Fitting a minibinder to a helix rich in arginine and tryptophan

This site mixes two kinds of chemistry. One helix presents hydrophobic side chains that favor burial alongside arginines that need water or a polar partner, and a binder has to accommodate both. The target is a ParB/Sulfiredoxin domain-containing protein from Actinomycetota, and the minibinder has 81 residues.

Target: MVAMVDFMSLEEQVDKDFTVARRRAWLRGLVRRVWGKAGGGKLLAFQEMRRSLGASGGIARGRSTVELERIVGSDGKSDWFDERFMPLRGLSRERWKRIDRALRLGAELPPVSLYKLGDAYFVRDGHHRVSVARFHGAEWIDAEVTEFWSPRAPEAPAPAREHPTGAATALAL

Starting design: SIEETKEMMREVERVIAEAEARKARRAALRAAGNGGVSDEGDAEIDRYLQIDDTDLRLLRKIRKRLKEILRELEEEDDDDD

Predicted structure:
Amino acid sequence: MVAMVDFMSLEEQVDKDFTVARRRAWLRGLVRRVWGKAGGGKLLAFQEMRRSLGASGGIARGRSTVELERIVGSDGKSDWFDERFMPLRGLSRERWKRIDRALRLGAELPPVSLYKLGDAYFVRDGHHRVSVARFHGAEWIDAEVTEFWSPRAPEAPAPAREHPTGAATALAL
Amino acid sequence: SIEETKEMMREVERVIAEAEARKARRAALRAAGNGGVSDEGDAEIDRYLQIDDTDLRLLRKIRKRLKEILRELEEEDDDDD
Repeated sequence: MVAMVDFMSLEEQVDKDFTVARRRAWLRGLVRRVWGKAGGGKLLAFQEMRRSLGASGGIARGRSTVELERIVGSDGKSDWFDERFMPLRGLSRERWKRIDRALRLGAELPPVSLYKLGDAYFVRDGHHRVSVARFHGAEWIDAEVTEFWSPRAPEAPAPAREHPTGAATALAL
Repeated sequence: SIEETKEMMREVERVIAEAEARKARRAALRAAGNGGVSDEGDAEIDRYLQIDDTDLRLLRKIRKRLKEILRELEEEDDDDD
């Protein structure tokens, strides 16, 4: 009896997690539109950044552990997530929930695939894993990194001084 | 733009109204002694559940700011007359 109650609570928690993640993205979007300046709130598009910075090469660097705060964009799917990787309207809730369920059950997830340009990282593959990890407040994620070089490489953002990793708590409102 | 601001305000007002109605329904159920109706209320709550008191306060601030923005936009249009 107790074990079955715990299992049913898992599905309710996963459903709640996605709803909370969507709410964070929705509220942050409202705050940005009401109080923000133009140009904020989007993930950077890797191909546009590569082109504008004249980046060259793509050298496999292998597996590493990457700070989630340094992941600032993606190669594709930029419209599925806000700037904190919380899900927007275009995202499939079932795929996000599947990743969240696996993480809550303690499953090991494969490393994500990232492009590195200067001190910034862009998601090549594993967008939902980054989103779920950020939702749970992780600071680091395992990744396979491919590094590009540019004479004008972007500066990584400074580590958050006192910010928790959650999107809702990052809003001062 | 004026049209975008009105659209956002309608959406915010709808979400606030639904959250307030759900909160009132839960309060009425608690006053009635918990006796009868959790499953059906839970289904509707799940559709709109994730608006808690902190989010509701934030939404009310957003509504207030949207009203100010709309008033400012309409006042700027009046200067041409």

All structures and binding outcomes here are computed predictions, with no measurement behind them. Each design is made from, and compared with, the best so far, called the reference. Changes are always in the binder, whose two helices initially lie against the target from Thr19 to Trp35.

Design 1 makes Q50W and D52Y in the second helix. Gln50 touches the target's Thr19 and has a backbone hydrogen bond with its Arg23, which Asp52 only grazes. Predicted binding is essentially unchanged, so the start remains the reference. The binder shifts and Trp50 merely brushes target Leu173. Binder Tyr48 gains target Lys16 while binder Val12 loses target Leu30, so gains and losses may cancel.

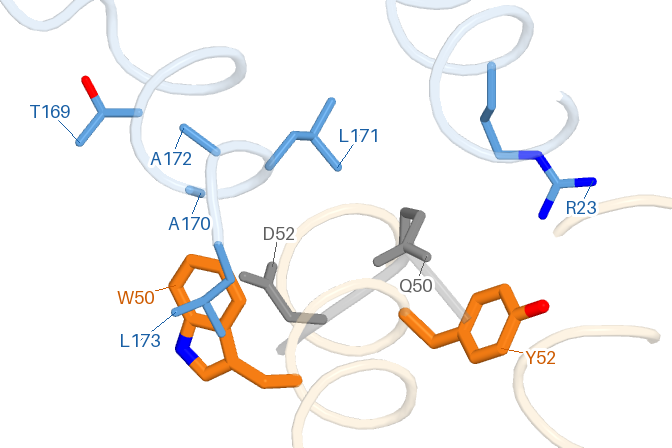
Q50W and D52Y near target Arg23 and Thr169 to Leu173, with old side chains gray, new ones orange and target residues blue. These views use one predicted model apiece and draw its polar contacts as dashes; the text counts only contacts that most of the models share.

Design 2 combines E4Q and R65L. Glu4, in the first helix, forms a salt bridge with target Arg33, and Arg65, in the second, lies against target Val34 and Trp35. Predicted affinity falls sharply. No reliable pose emerges, and losing either interaction could be responsible.

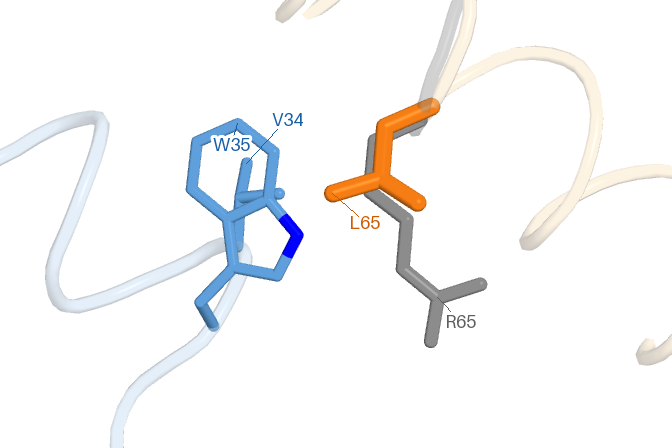
R65L overlaid on the reference pose beside target Val34 and Trp35.

Design 3 carries E11V, D55K and L66Y. Glu11 hydrogen bonds to target Trp26, Asp55 pairs with target Arg23, and Leu66 touches target Val34. It is expected to be a much weaker binder. Its placement is uncertain, but lysine facing arginine plausibly turns attraction into repulsion, and valine cannot keep the side-chain hydrogen bond.

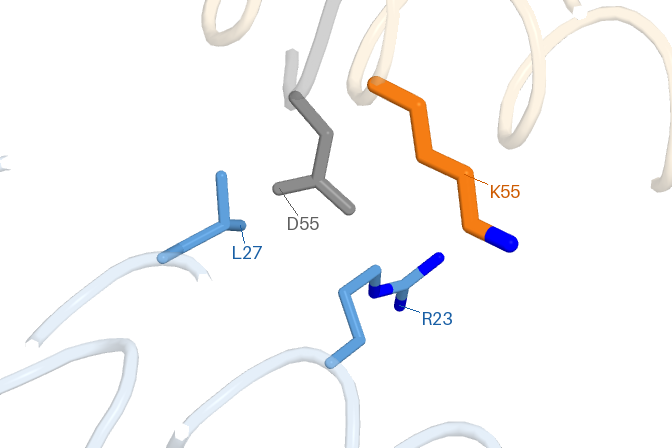
D55K overlaid on the reference pose beside target Arg23 and Leu27.

Design 4 pairs Q50N, at the contact with target Thr19 and Arg23, with R65Y, at the contact with target Val34 and Trp35. It comes out far behind in the prediction, without a dependable pose. The shorter amide may lose reach, or a rigid ring may fit poorly where flexible arginine lay.

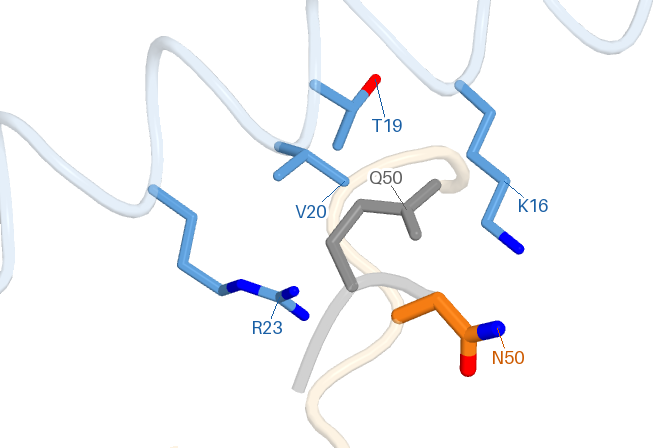
Q50N overlaid on the reference pose near target Thr19 and Arg23.

Design 5 makes E11D and L59H. Both original residues touch target Trp26, and Leu59 also meets target Leu27. Predicted binding is reduced. The geometry is unsettled, though aspartate may fall short of the indole NH, and histidine is rather polar for this patch.

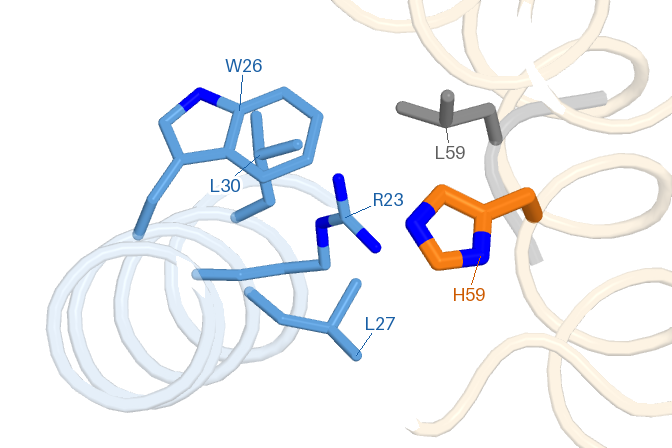
L59H among target Arg23, Trp26, Leu27 and Leu30.

Design 6 introduces L58W and I69F, where Leu58 rests on target Val31 and Ile69 on target Val34. It is predicted to bind far worse. With no trustworthy complex to inspect, crowding by the larger rings is only a possibility.

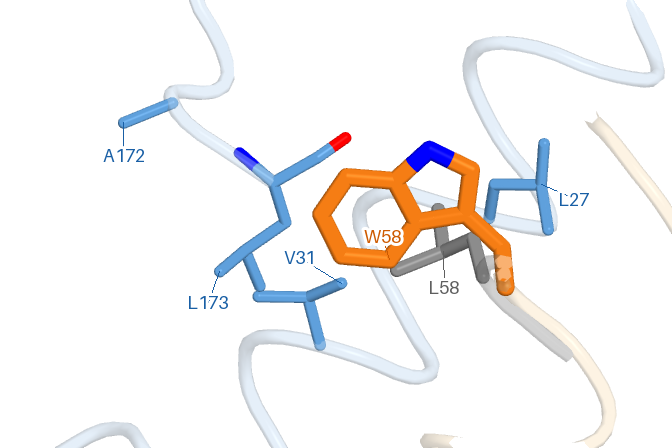
L58W overlaid on the reference pose near target Leu27 and Val31.

Design 7 has D52N, L66A and D79A, all in the second helix. Asp52 grazes target Arg23, Leu66 sits against target Val34, and Asp79 has no lasting contact. Predicted affinity rises, and this becomes the reference. Asn52 and Ala66 only skim those same partners, but binder Met8 and Ile62 now reach Val34. A smaller residue at 66 may let its neighbors close in, although removing two negative charges could also matter.

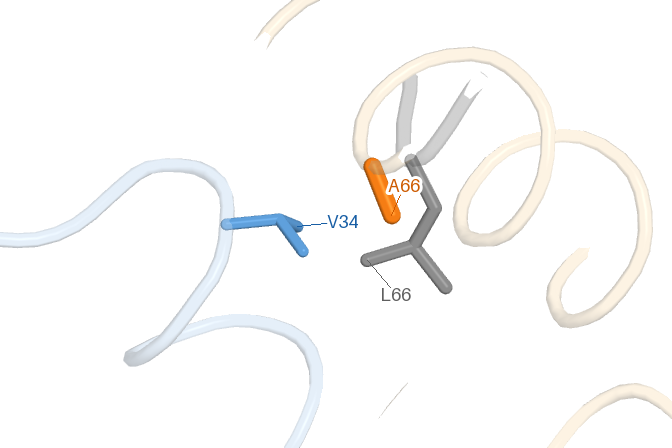
L66A beside target Val34.

Design 8 places isoleucines side by side with R65I and A66I. Arg65 covers target Val34 and Trp35, while Ala66 hardly reaches Val34. Predicted binding is greatly reduced, and no convincing pose is found. Two β-branched residues may strain the helix, and isoleucine lacks arginine's reach.

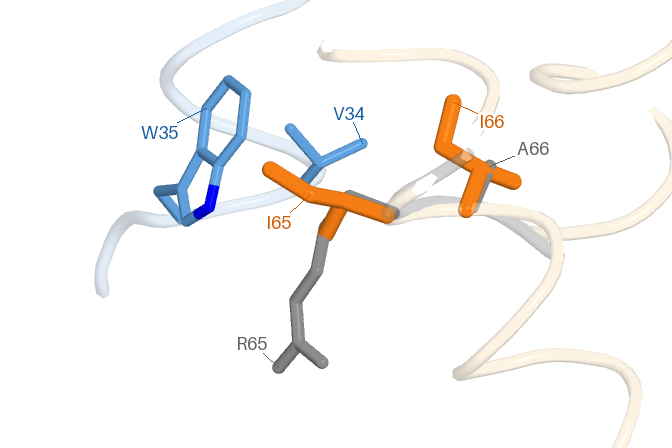
R65I and A66I overlaid on the reference pose beside target Val34 and Trp35.

Design 9 uses R47L and R65Y. Arg47 brushes target Arg93, and Arg65 lies over target Val34 and Trp35. The prediction puts it far behind, with no settled placement. R65Y is shared with design 4, which casts suspicion on it without isolating it.

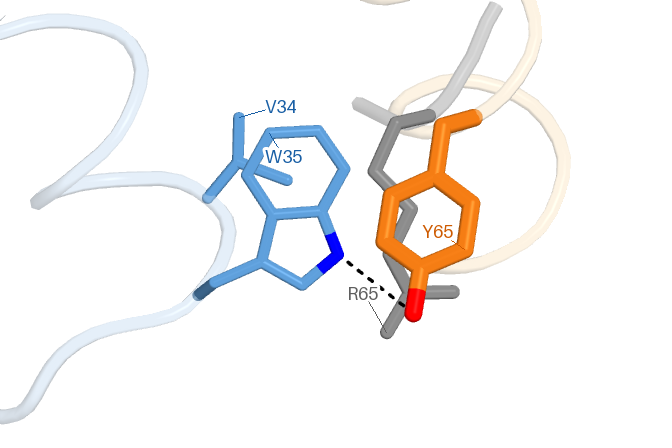
R65Y beside target Val34 and Trp35.

Design 10 makes V15N and D80N. Val15, in the first helix, touches target Trp26, while Asp80 has no regular partner. It is predicted to bind better, and both changes are kept. Asn15 still rests on Trp26 and Asn80 stays free, so the contacts do not explain the gain.

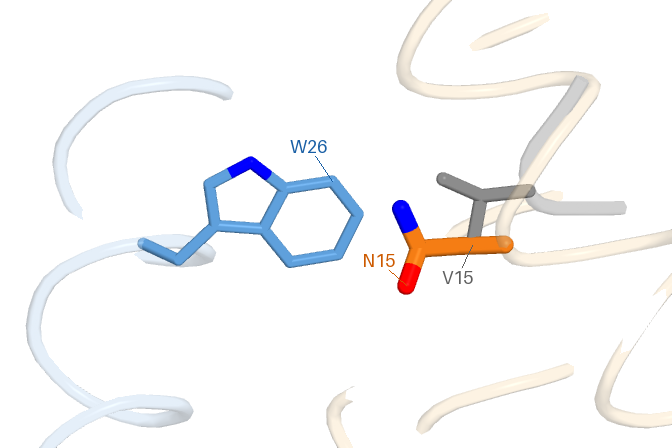
V15N beside target Trp26.

Design 11 alters the first helix with E4M, E11Y and N15L. In the reference, Glu4 has a backbone hydrogen bond with target Arg33, and Glu11 and Asn15 meet target Trp26. Predicted affinity drops steeply. The binder cannot be placed reliably, perhaps because extra hydrophobic bulk does not replace Glu11's hydrogen bond.

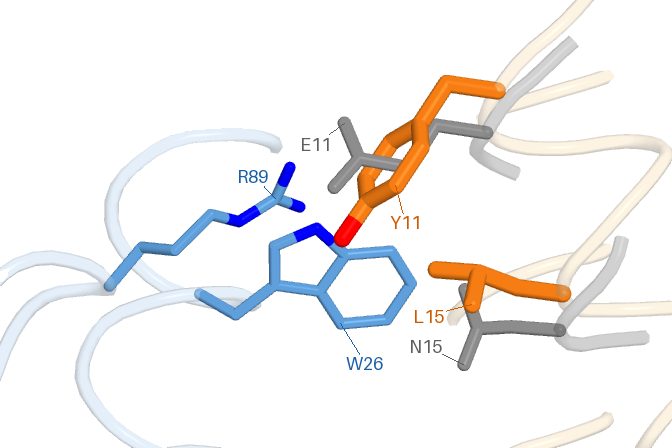
E11Y and N15L overlaid on the reference pose near target Trp26 and Arg89.

Design 12 contains I45Q and A66V. Ile45, in the second helix, has no consistent contact, and Ala66 skims target Val34. Predicted binding stays about level, and neither change is kept. Gln45 is free, Val66 still only skims, and binder Val12 gains target Trp26. Position 66 apparently tolerates a small branched residue.

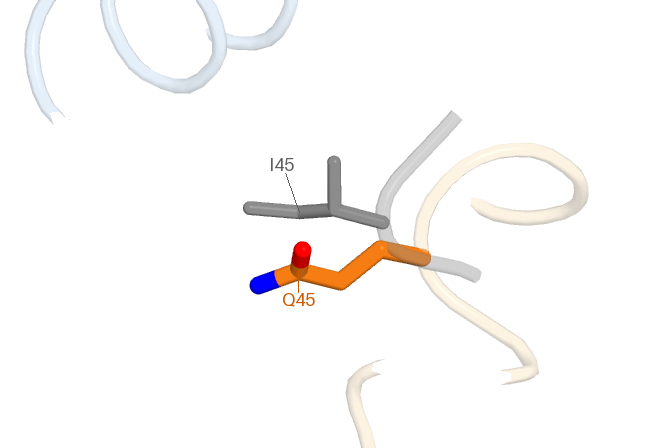
I45Q, with the old binder overlaid on the new pose and no target residue close enough to draw.

Design 13 brings together E11Y, L59E and R65W. Glu11 and Leu59 flank target Trp26, and Arg65 both covers target Val34 and Trp35 and hydrogen bonds to the Val34 backbone. It is expected to be a far weaker binder. The pose is different: Tyr11 meets target Arg24, Glu59 pairs with target Arg28 and Arg84, and Trp65 lies on target Val31. A charge in the hydrophobic face probably disfavors the original arrangement, and the new salt bridges do not appear to compensate.

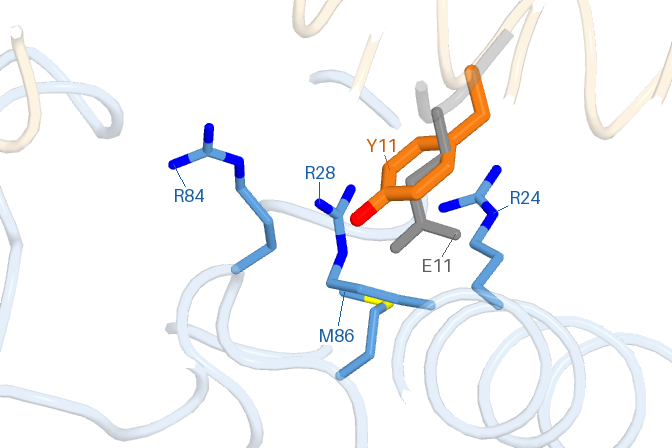
E11Y near target Arg24, Arg28, Arg84 and Met86, with the old binder overlaid on the new pose.

Design 14 makes D46L, I62Y and R65Y. Asp46 has no stable contact, Ile62 nestles among target Leu30, Val34 and Trp35, and Arg65 shares the latter two. Predicted binding is much reduced. No pose is dependable, but two aromatic rings may overfill this end of the interface.

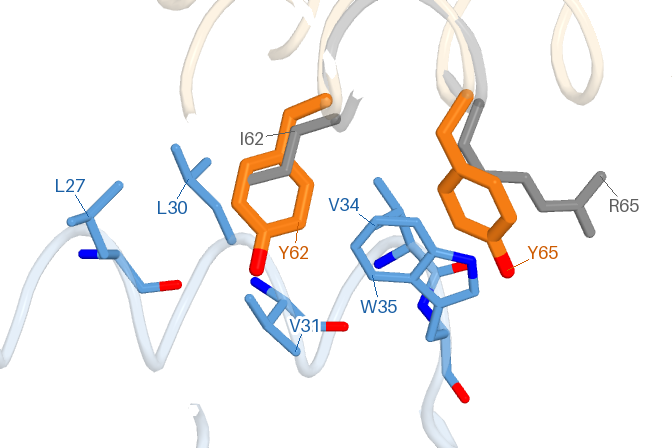
I62Y and R65Y overlaid on the reference pose near target Leu30, Val34 and Trp35.

Design 15 combines D46E, at a position without a regular partner, and Q50G, where glutamine meets target Thr19 and Arg23. Predicted affinity holds about steady, and the reference stands. The binder shifts, and Gly50 loses Thr19 but keeps the backbone hydrogen bond with Arg23, suggesting that the side chain contributes little.

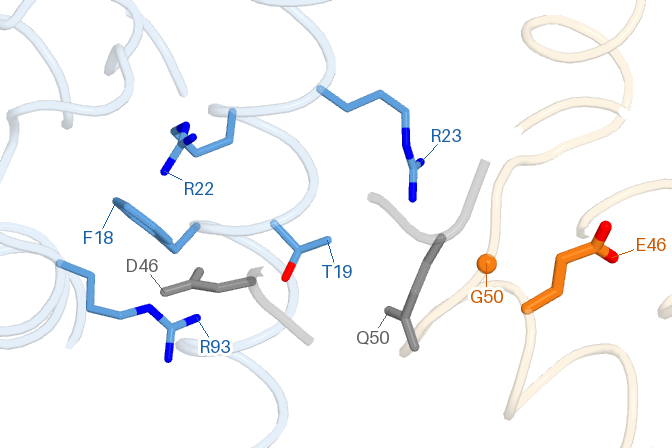
Q50G and D46E with target Thr19, Arg22, Arg23 and Arg93.

Design 16 carries D55E, I62K and R65M. Asp55 touches target Leu27, Ile62 touches target Leu30, and both Ile62 and Arg65 cover target Val34 and Trp35. It is predicted to bind much worse, and its position is unresolved. Burying lysine is likely costly, and methionine cannot donate arginine's hydrogen bond.

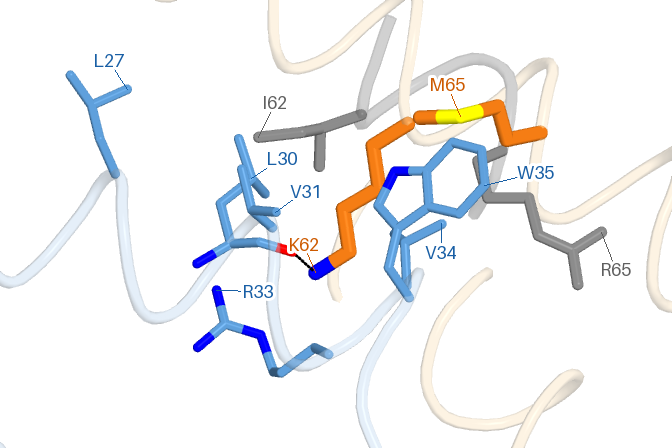
I62K and R65M near target Leu30, Val34 and Trp35.

Design 17 makes R26L in the first helix and I45S in the second, where neither original residue contacts the target consistently. It comes out ahead in the prediction and becomes the reference. Leu26 stays free and Ser45 grazes target Asp6, but the pose shifts and binder Glu44 gains a salt bridge with target Arg104. That pairing may help, though there are apparent costs. Binder Arg22 and Arg47 approach the like charges of target Arg23 and Arg104, respectively, binder Val12 leaves target Leu30, and binder Gln50 loses its backbone hydrogen bond. Neither change can be credited alone.

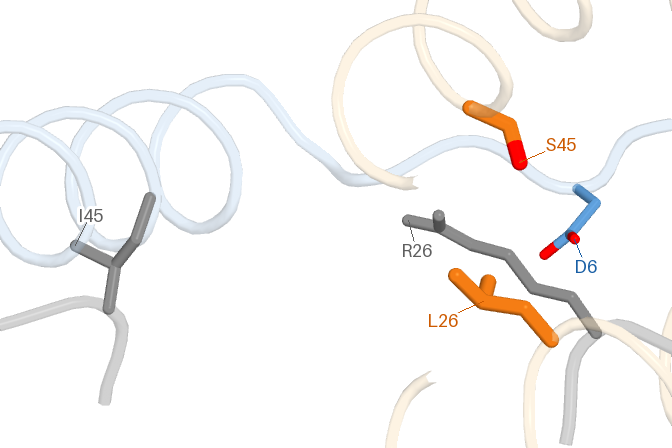
I45S and R26L with target Asp6, the old binder overlaid on the new pose.

Design 18 introduces D46E and R60Y at second-helix positions with no lasting target contact. Predicted binding is effectively unchanged, and neither is kept. The new side chains find no steady partner either, which probably explains the result.

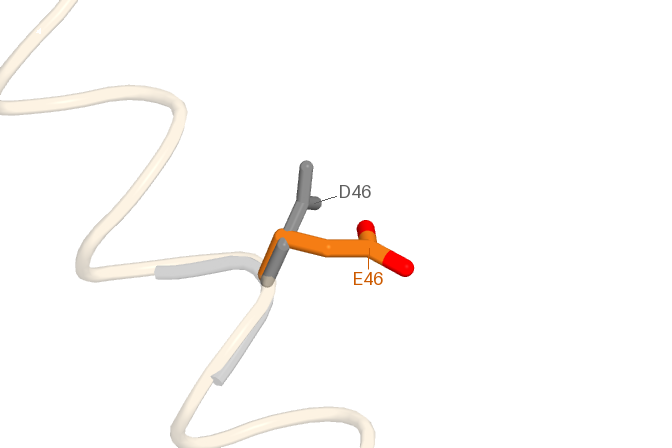
D46E, with no target residue close enough to draw.

The best overall is design 17, which carries V15N, R26L, I45S, D52N, L66A, D79A and D80N. It has a confidently modeled interface and is predicted to bind far better than the start.

Final design: SIEETKEMMREVERNIAEAEARKARLAALRAAGNGGVSDEGDAESDRYLQINDTDLRLLRKIRKRAKEILRELEEEDDAND

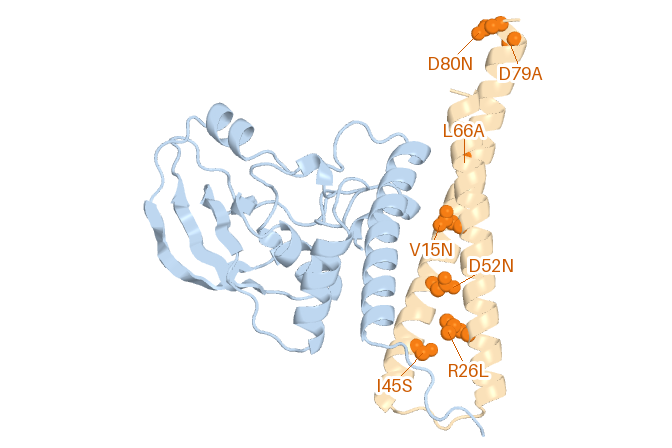
The whole final complex, with the target pale blue, the binder pale orange and side chains that differ from the start as orange spheres.

The predictions favor an aliphatic binder face, made of Met8, Leu58, Leu59, Ile62 and Ile69, over the target's hydrophobic stretch from Trp26 to Trp35. Polar binder residues border it: Glu11 hydrogen bonds to target Trp26 with Asn15 alongside, Asp55 pairs with target Arg23, and Arg65 offers both a long packing surface and a hydrogen bond to the target's Val34 backbone. Every design replacing Arg65 is predicted to be far weaker, although none changes it alone. A small residue suits neighboring position 66.

The final model also has a second patch, where binder Tyr48 lies against target Met8, Lys16 and Val20 and hydrogen bonds to target Asp17, Arg104 and the Gln13 backbone. Binder Glu44 and Arg47 form salt bridges with target Arg104 and Asp17, respectively. No design changes Tyr48 or Glu44, so their value is inferred from contacts alone.

The predictions argue against putting bulky rings or charges in the aliphatic face, a positive charge at binder position 55, or a replacement for Glu11. They favor preserving that core and making adjustments around its edges.